# A nanobody against a RelE/ParE family toxin

A histidine stood out on one helix of the target, a type II toxin-antitoxin system RelE/ParE family toxin from Aequorivita. Its ring could both pack and form hydrogen bonds, and the starting nanobody engaged it in both ways. All structures and binding effects described here were computed, and none was measured.

Target sequence: MDFNLEFSREADIEFNTIDCFFCAIGVGARFHKDFHLQMMRIQSNPFQFQVRYGDIRIVHLKDFKYSIHYNVVNETITVLRILNQHQSY

Starting nanobody: QVQLVESGGGLVQAGGSLRLSCAASRRTSSIYTMAWFRQAPGKEREFVAKISLGSGTTTYGDSVKGRFTISRDNAEYLVYLQMDSLKPEDTAVYYCAASELFYASGYPEEYDYWGQGTQVTVSS

Residues are numbered sequentially along each chain, without antibody numbering. The histidine was the target's His32. Near it lay a largely hydrophobic patch of Phe15, Phe35, His36 and Met39, bordered by a strand carrying Leu5, Glu6 and Phe7. The binder's CDR3 covered this region, while its CDR2 faced the target's helical Asp12 and Asn16. Each candidate was made from the best design so far, the current lead, and compared with it.

## The hydrophobic patch and neighboring strand

The first candidate was T57R + Y103M. The binder's Thr57 had hydrogen-bonded to the target's Asp12, and Tyr103 had filled the hydrophobic patch and bonded to His36. With these swaps, the predicted hold on the target loosened, and the starting design stayed. No reliable pose emerged. Losing the ring and hydroxyl may have mattered, but so may the bulky arginine.

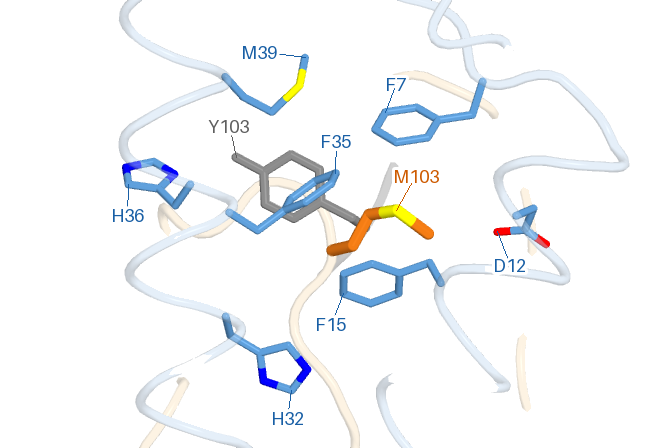
Y103M beside the target's Phe15, Phe35, His36 and Met39, with the old side chain gray, the new one orange and target residues blue. Throughout, dashed lines are the polar contacts of just the one model drawn; only those that persist from model to model count as bonds in the text.

Y32K replaced a CDR1 tyrosine that only grazed the target's Leu5. Compared with the current lead, it produced tighter predicted binding and was kept. The lysine made no lasting contact, but the binder's Ser55 gained a backbone hydrogen bond to the target's Arg9 and packed against Asp12, while Phe102 reached Glu6. Removing the ring perhaps let neighboring loops settle closer.

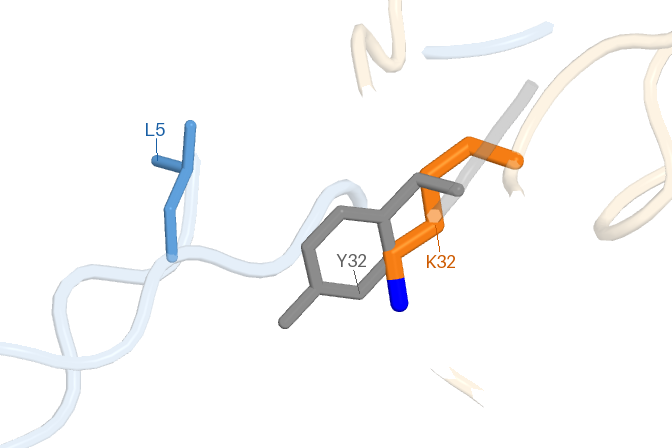
Y32K near the target's Leu5.

The binder was next changed by T59V + F102I. Thr59 had brushed the target's Asn16, and Phe102 had rested on Leu5, Glu6 and Phe7. Predicted binding was enhanced, and both swaps were carried forward. Val59 packed against the target's Asn16 and Cys20, while Ile102 kept the strand contacts. The binder's Thr57 bonded to Asp12, and its Tyr107 to the Gly28 backbone. Valine's nonpolar surface plausibly helped, though this pair could not apportion credit.

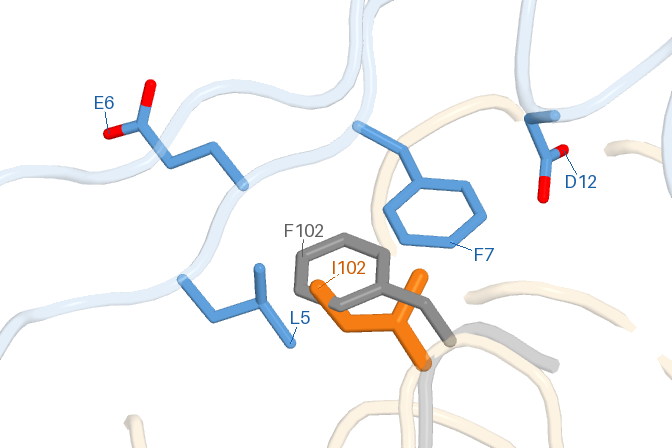
F102I against the target's Leu5, Glu6 and Phe7.

S30D + I102Y altered a serine with no stable target contact and the isoleucine on the strand. The modelled grip loosened, so the pair was dropped. Asp30 found no partner, Tyr102 touched the target's Glu6 and Phe7 but not Leu5, and the binder's Thr57 lost its bond to Asp12. Either the added charge or the altered packing could have been responsible.

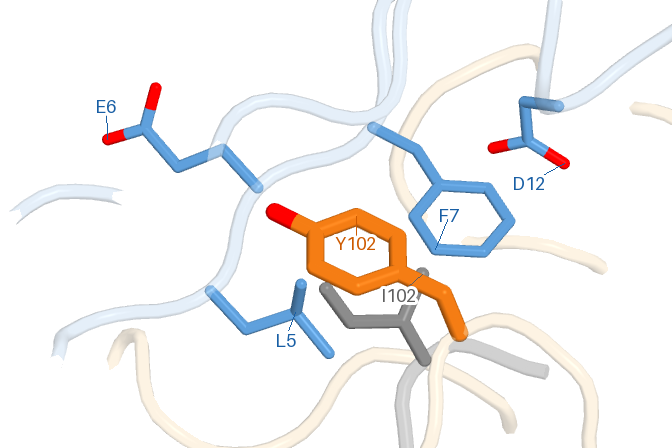
I102Y beside the target's Leu5, Glu6 and Phe7.

## The helical face

In S55K + A104N, the outgoing serine had bonded to the target's Arg9 and Asp12, and the alanine had skimmed His32. This candidate produced far looser predicted binding than the current lead and was discarded. It yielded no dependable pose. Lysine probably could not reproduce serine's short-range bond to Asp12, and asparagine may have crowded the interface.

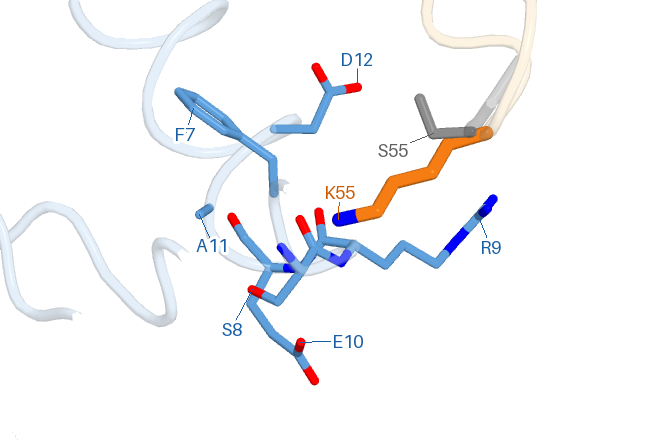
S55K laid onto the earlier design's pose, near the target's Arg9 and Asp12.

G54N + E110F changed a glycine without a steady partner and a glutamate that packed on and bonded to the target's His32. Computed binding was impaired, and neither swap was kept. Asn54 made no stable contact. Phe110 lay against His32 and His36, and the binder's Leu101 and Ser105 gained contacts, but Tyr107 lost its Gly28 bond and His32 packing. The new contacts apparently did not repay the losses.

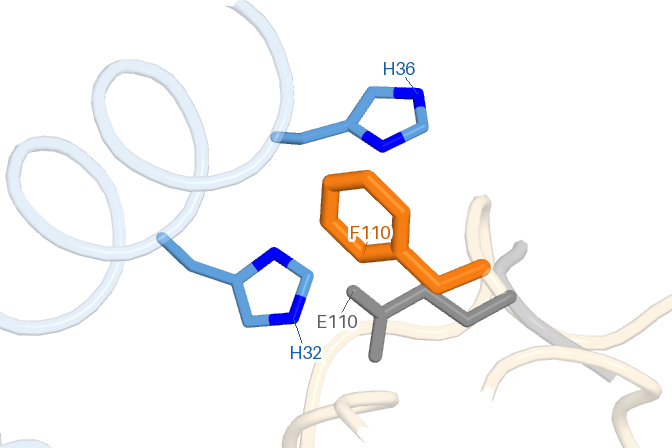
E110F beside the target's His32 and His36.

S52R + S105Y enlarged two serines. Ser52 had lightly touched the target's Asp12 and Asn16, while Ser105 had bonded to Asp19 and packed on His32. The predicted hold loosened greatly, and the current lead stood. The binder adopted a different pose, with Arg52 forming a salt bridge to the target's Asp19 and Tyr105 lying on His32, Lys33 and His36. The original arrangement probably lacked room for this much bulk.

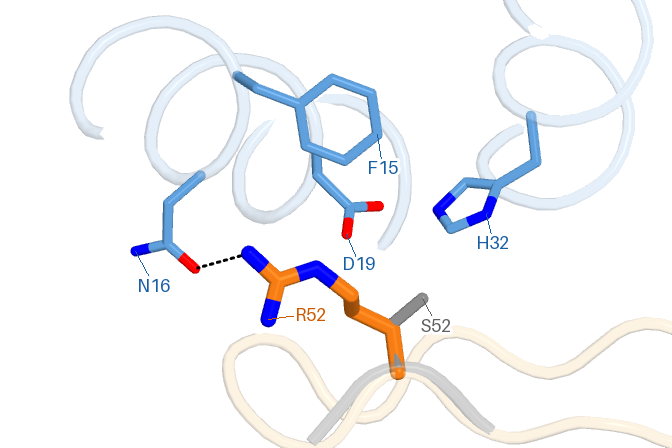
S52R near the target's Phe15, Asp19 and His32, with the old binder laid onto the new pose.

E110F was then tried alone, again removing the glutamate bonded to the target's His32. Relative to the current lead, it gave looser predicted binding and was set aside. Phenylalanine still packed on His32, and the binder's Tyr107 gained packing on Gly28. In this setting, a ring seemed a poor exchange for the hydrogen bond.

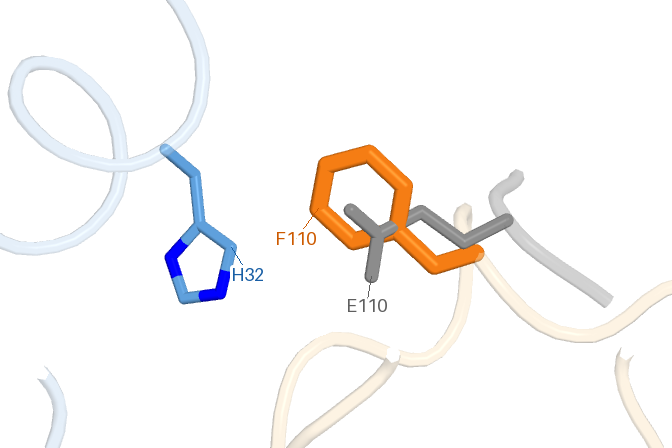
E110F against the target's His32.

Y107S shortened a tyrosine that had bonded to the target's Gly28 and Ala29 backbone and packed on Ala29 and His32. The expected result was impaired binding, so tyrosine stayed. Serine made no persistent contact, and the binder's Ser105 lost its bond to Asp19. The ring probably both extended the hydroxyl's reach and steadied the loop.

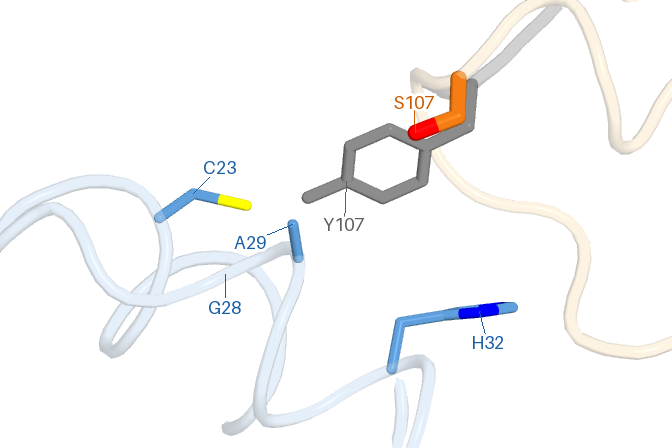
Y107S near the target's Gly28, Ala29 and His32.

## The turns of CDR2 and CDR3

G54N by itself replaced the glycine that had no steady partner. The predicted hold was essentially unchanged, and the swap was not adopted. Asn54 bonded to the target's Phe7 backbone, but the binder's Thr57 lost its Asp12 bond and Glu110 its His32 packing. Gains and losses may have cancelled.

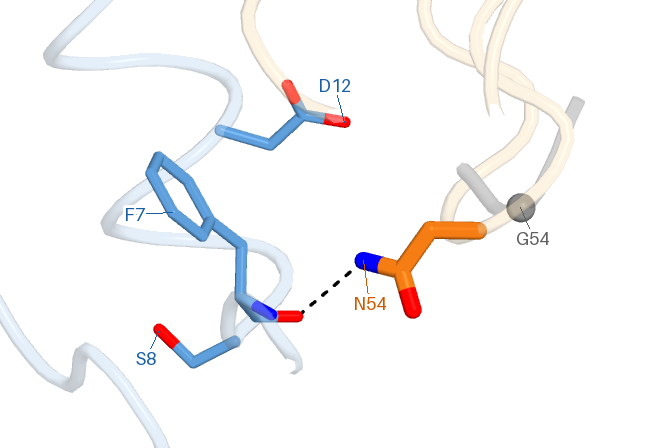
G54N near the target's Phe7, Ser8 and Asp12.

A104Q lengthened the alanine that skimmed the target's His32. Against the current lead, it produced far looser predicted binding and was rejected. No credible pose was found. Alanine's slight contact had evidently not meant spare room, and glutamine probably clashed or distorted the loop.

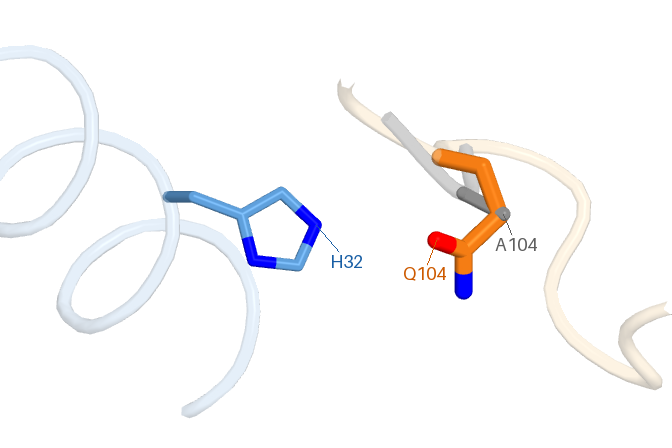
A104Q beside the target's His32.

I102F restored the original ring in place of the isoleucine on the target's Leu5, Glu6 and Phe7. Modelled binding was impaired, so isoleucine remained. Phenylalanine touched the same residues, while the binder's Thr57 lost its Asp12 bond. That bond had also vanished harmlessly with G54N, so the contacts did not fully explain the result.

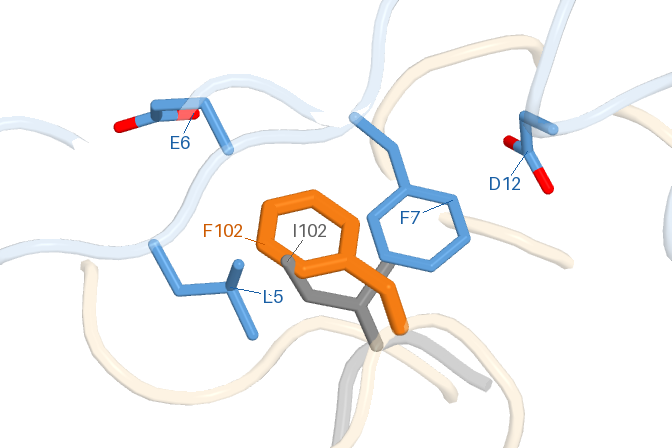
I102F against the target's Leu5, Glu6 and Phe7.

S105N + E110F replaced the serine bonded to the target's Asp19 and the glutamate bonded to His32. The predicted hold tightened, and this candidate became the current lead. Asn105 bonded to both Asn16 and Asp19 and packed on Phe15, while Phe110 covered His32 and His36. The binder's Tyr107 gave up its Ala29 bond and gained one to Asp19. Since E110F alone had hurt, asparagine's wider bonding probably either outweighed that cost or made the ring useful.

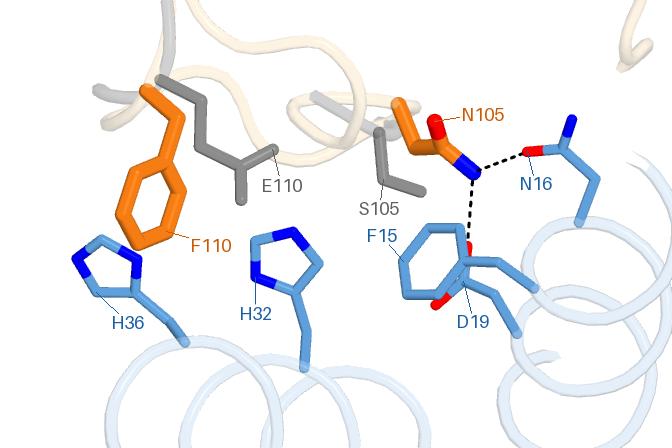
S105N + E110F among the target's Phe15, Asn16, Asp19, His32 and His36.

## Around the target's Asp12, Asn16 and Asp19

S52T added a methyl group to a serine in faint contact with the target's Asp12. Compared with the current lead, it produced equivalent predicted binding and was not retained. Threonine touched Asp12 just as faintly, suggesting that the methyl neither helped nor obstructed.

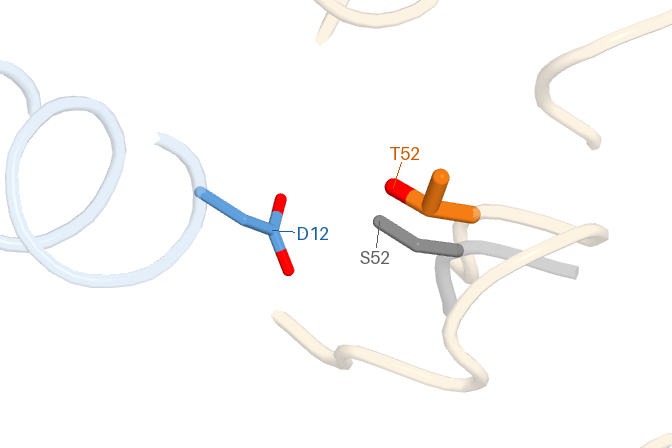
S52T near the target's Asp12.

S55G + N105Y removed the serine bonded to the target's Asp12 and the asparagine bridging Asn16 and Asp19. Computed binding was severely impaired, and both swaps were discarded. No trustworthy pose resulted. Glycine had no hydroxyl to offer and tyrosine was probably too large, but their effects could not be separated.

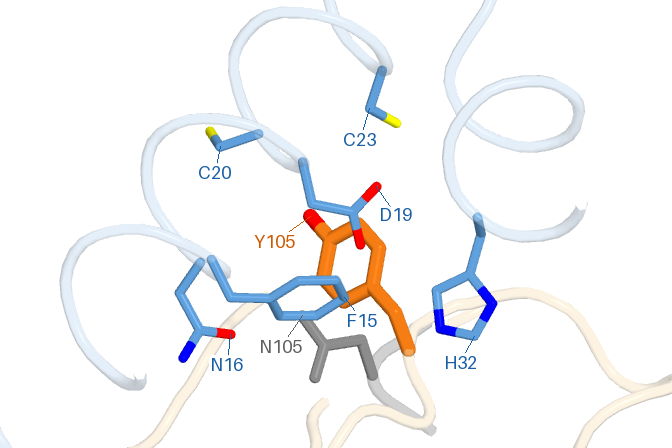
N105Y near the target's Phe15, Asn16 and Asp19.

A104S + N105T changed the alanine beside the target's His32 and the same bridging asparagine. The predicted hold loosened sharply, leaving the current lead in place. Ser104 only brushed Phe15 and His32. Thr105 packed on Phe15, Asp19 and His32 without hydrogen bonding, and the binder's Tyr107 lost its Asp19 and Gly28 bonds. The collapse of this polar network was a likely cause, though either swap could have triggered it.

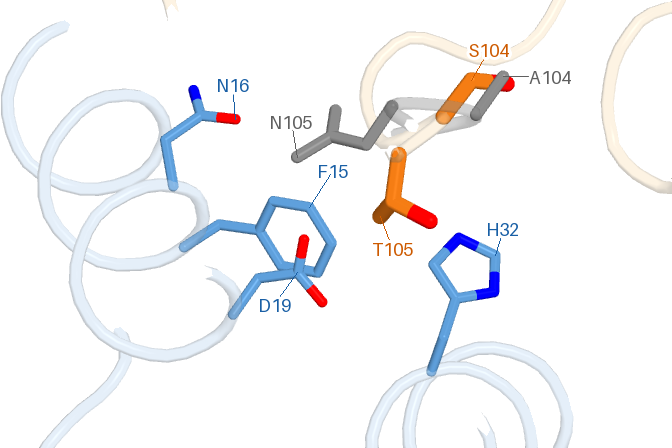
A104S + N105T beside the target's Phe15, Asn16, Asp19 and His32.

T33S + I102Y altered a threonine with no lasting target contact and the isoleucine on the strand. The pair produced tighter predicted binding than the current lead and replaced it. Ser33 made no steady contact, but Tyr102 bonded to the target's Glu6 and packed on Glu6 and Phe7. The binder's Lys32 formed a salt bridge with Glu6, and Ser52 took over from Thr57 in bonding to Asp12. Tyr102 had earlier accompanied a loss without bonding to Glu6, so its value probably depended on its surroundings, perhaps including the smaller Ser33.

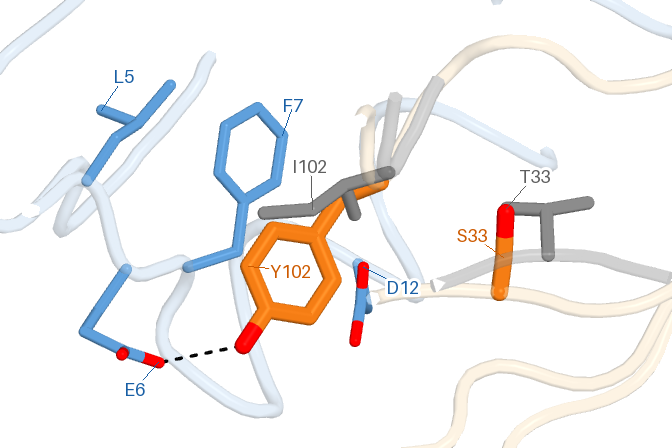
T33S + I102Y near the target's Leu5, Glu6, Phe7 and Asp12.

S52R + V59A changed the serine now bonded to the target's Asp12 and the valine packed on Asn16. Predicted binding was greatly impaired, and the pair was dropped. Arg52 formed a salt bridge with Asp12, but Ala59 scarcely reached Asn16. The binder's Lys32 lost its Glu6 bridge, and Ser55 and Thr57 no longer packed on Arg9. Arginine may have pushed CDR2 away while alanine gave up packing.

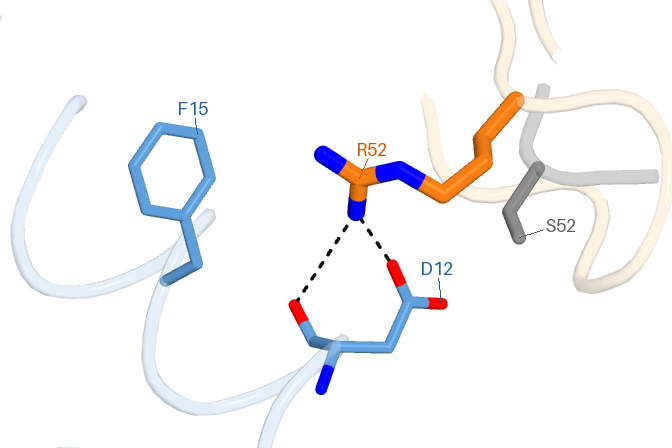
S52R beside the target's Asp12 and Phe15.

## What the target wants from a binder

The best design overall emerged from the T33S + I102Y candidate and carried Y32K + T33S + T59V + F102Y + S105N + E110F relative to the start. Its interface was modelled with confidence, and its predicted binding was far stronger than the starting nanobody's.

Final nanobody: QVQLVESGGGLVQAGGSLRLSCAASRRTSSIKSMAWFRQAPGKEREFVAKISLGSGTTVYGDSVKGRFTISRDNAEYLVYLQMDSLKPEDTAVYYCAASELYYANGYPEFYDYWGQGTQVTVSS

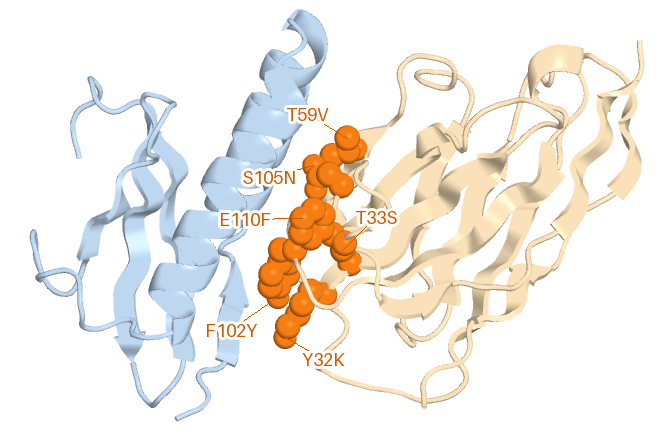
The final complex, with the target pale blue, the binder pale orange and side chains that differ from the start shown as orange spheres.

The predictions favored a binder with Tyr103 in the target's hydrophobic patch and Tyr107 spanning Asp19, Gly28 and His32. Between them, the binder's position 104 was best left as alanine, and 105 suited an asparagine reaching the target's Asn16 and Asp19. Phe110 on the target's histidines was favored only alongside that asparagine.

In CDR2, the predictions favored small hydroxyl side chains at 52 and 55 facing the target's Asp12, Thr57 beside Arg9, and Val59 against Asn16, to which the binder's untested Lys50 also bonded. At the strand, they favored the binder's Lys32 and Tyr102 engaging the target's Glu6, with Ser33 present. In an earlier setting, isoleucine had outperformed phenylalanine at 102.

The changes to avoid, according to the predictions, were enlarging the binder's Ala104 and shrinking Tyr107 to serine. Arginine at 52, lysine at 55 and tyrosine at 105 were also suspect, although each was tested only in pairs. A new salt bridge or added packing did not improve predicted binding when the surrounding contacts gave way.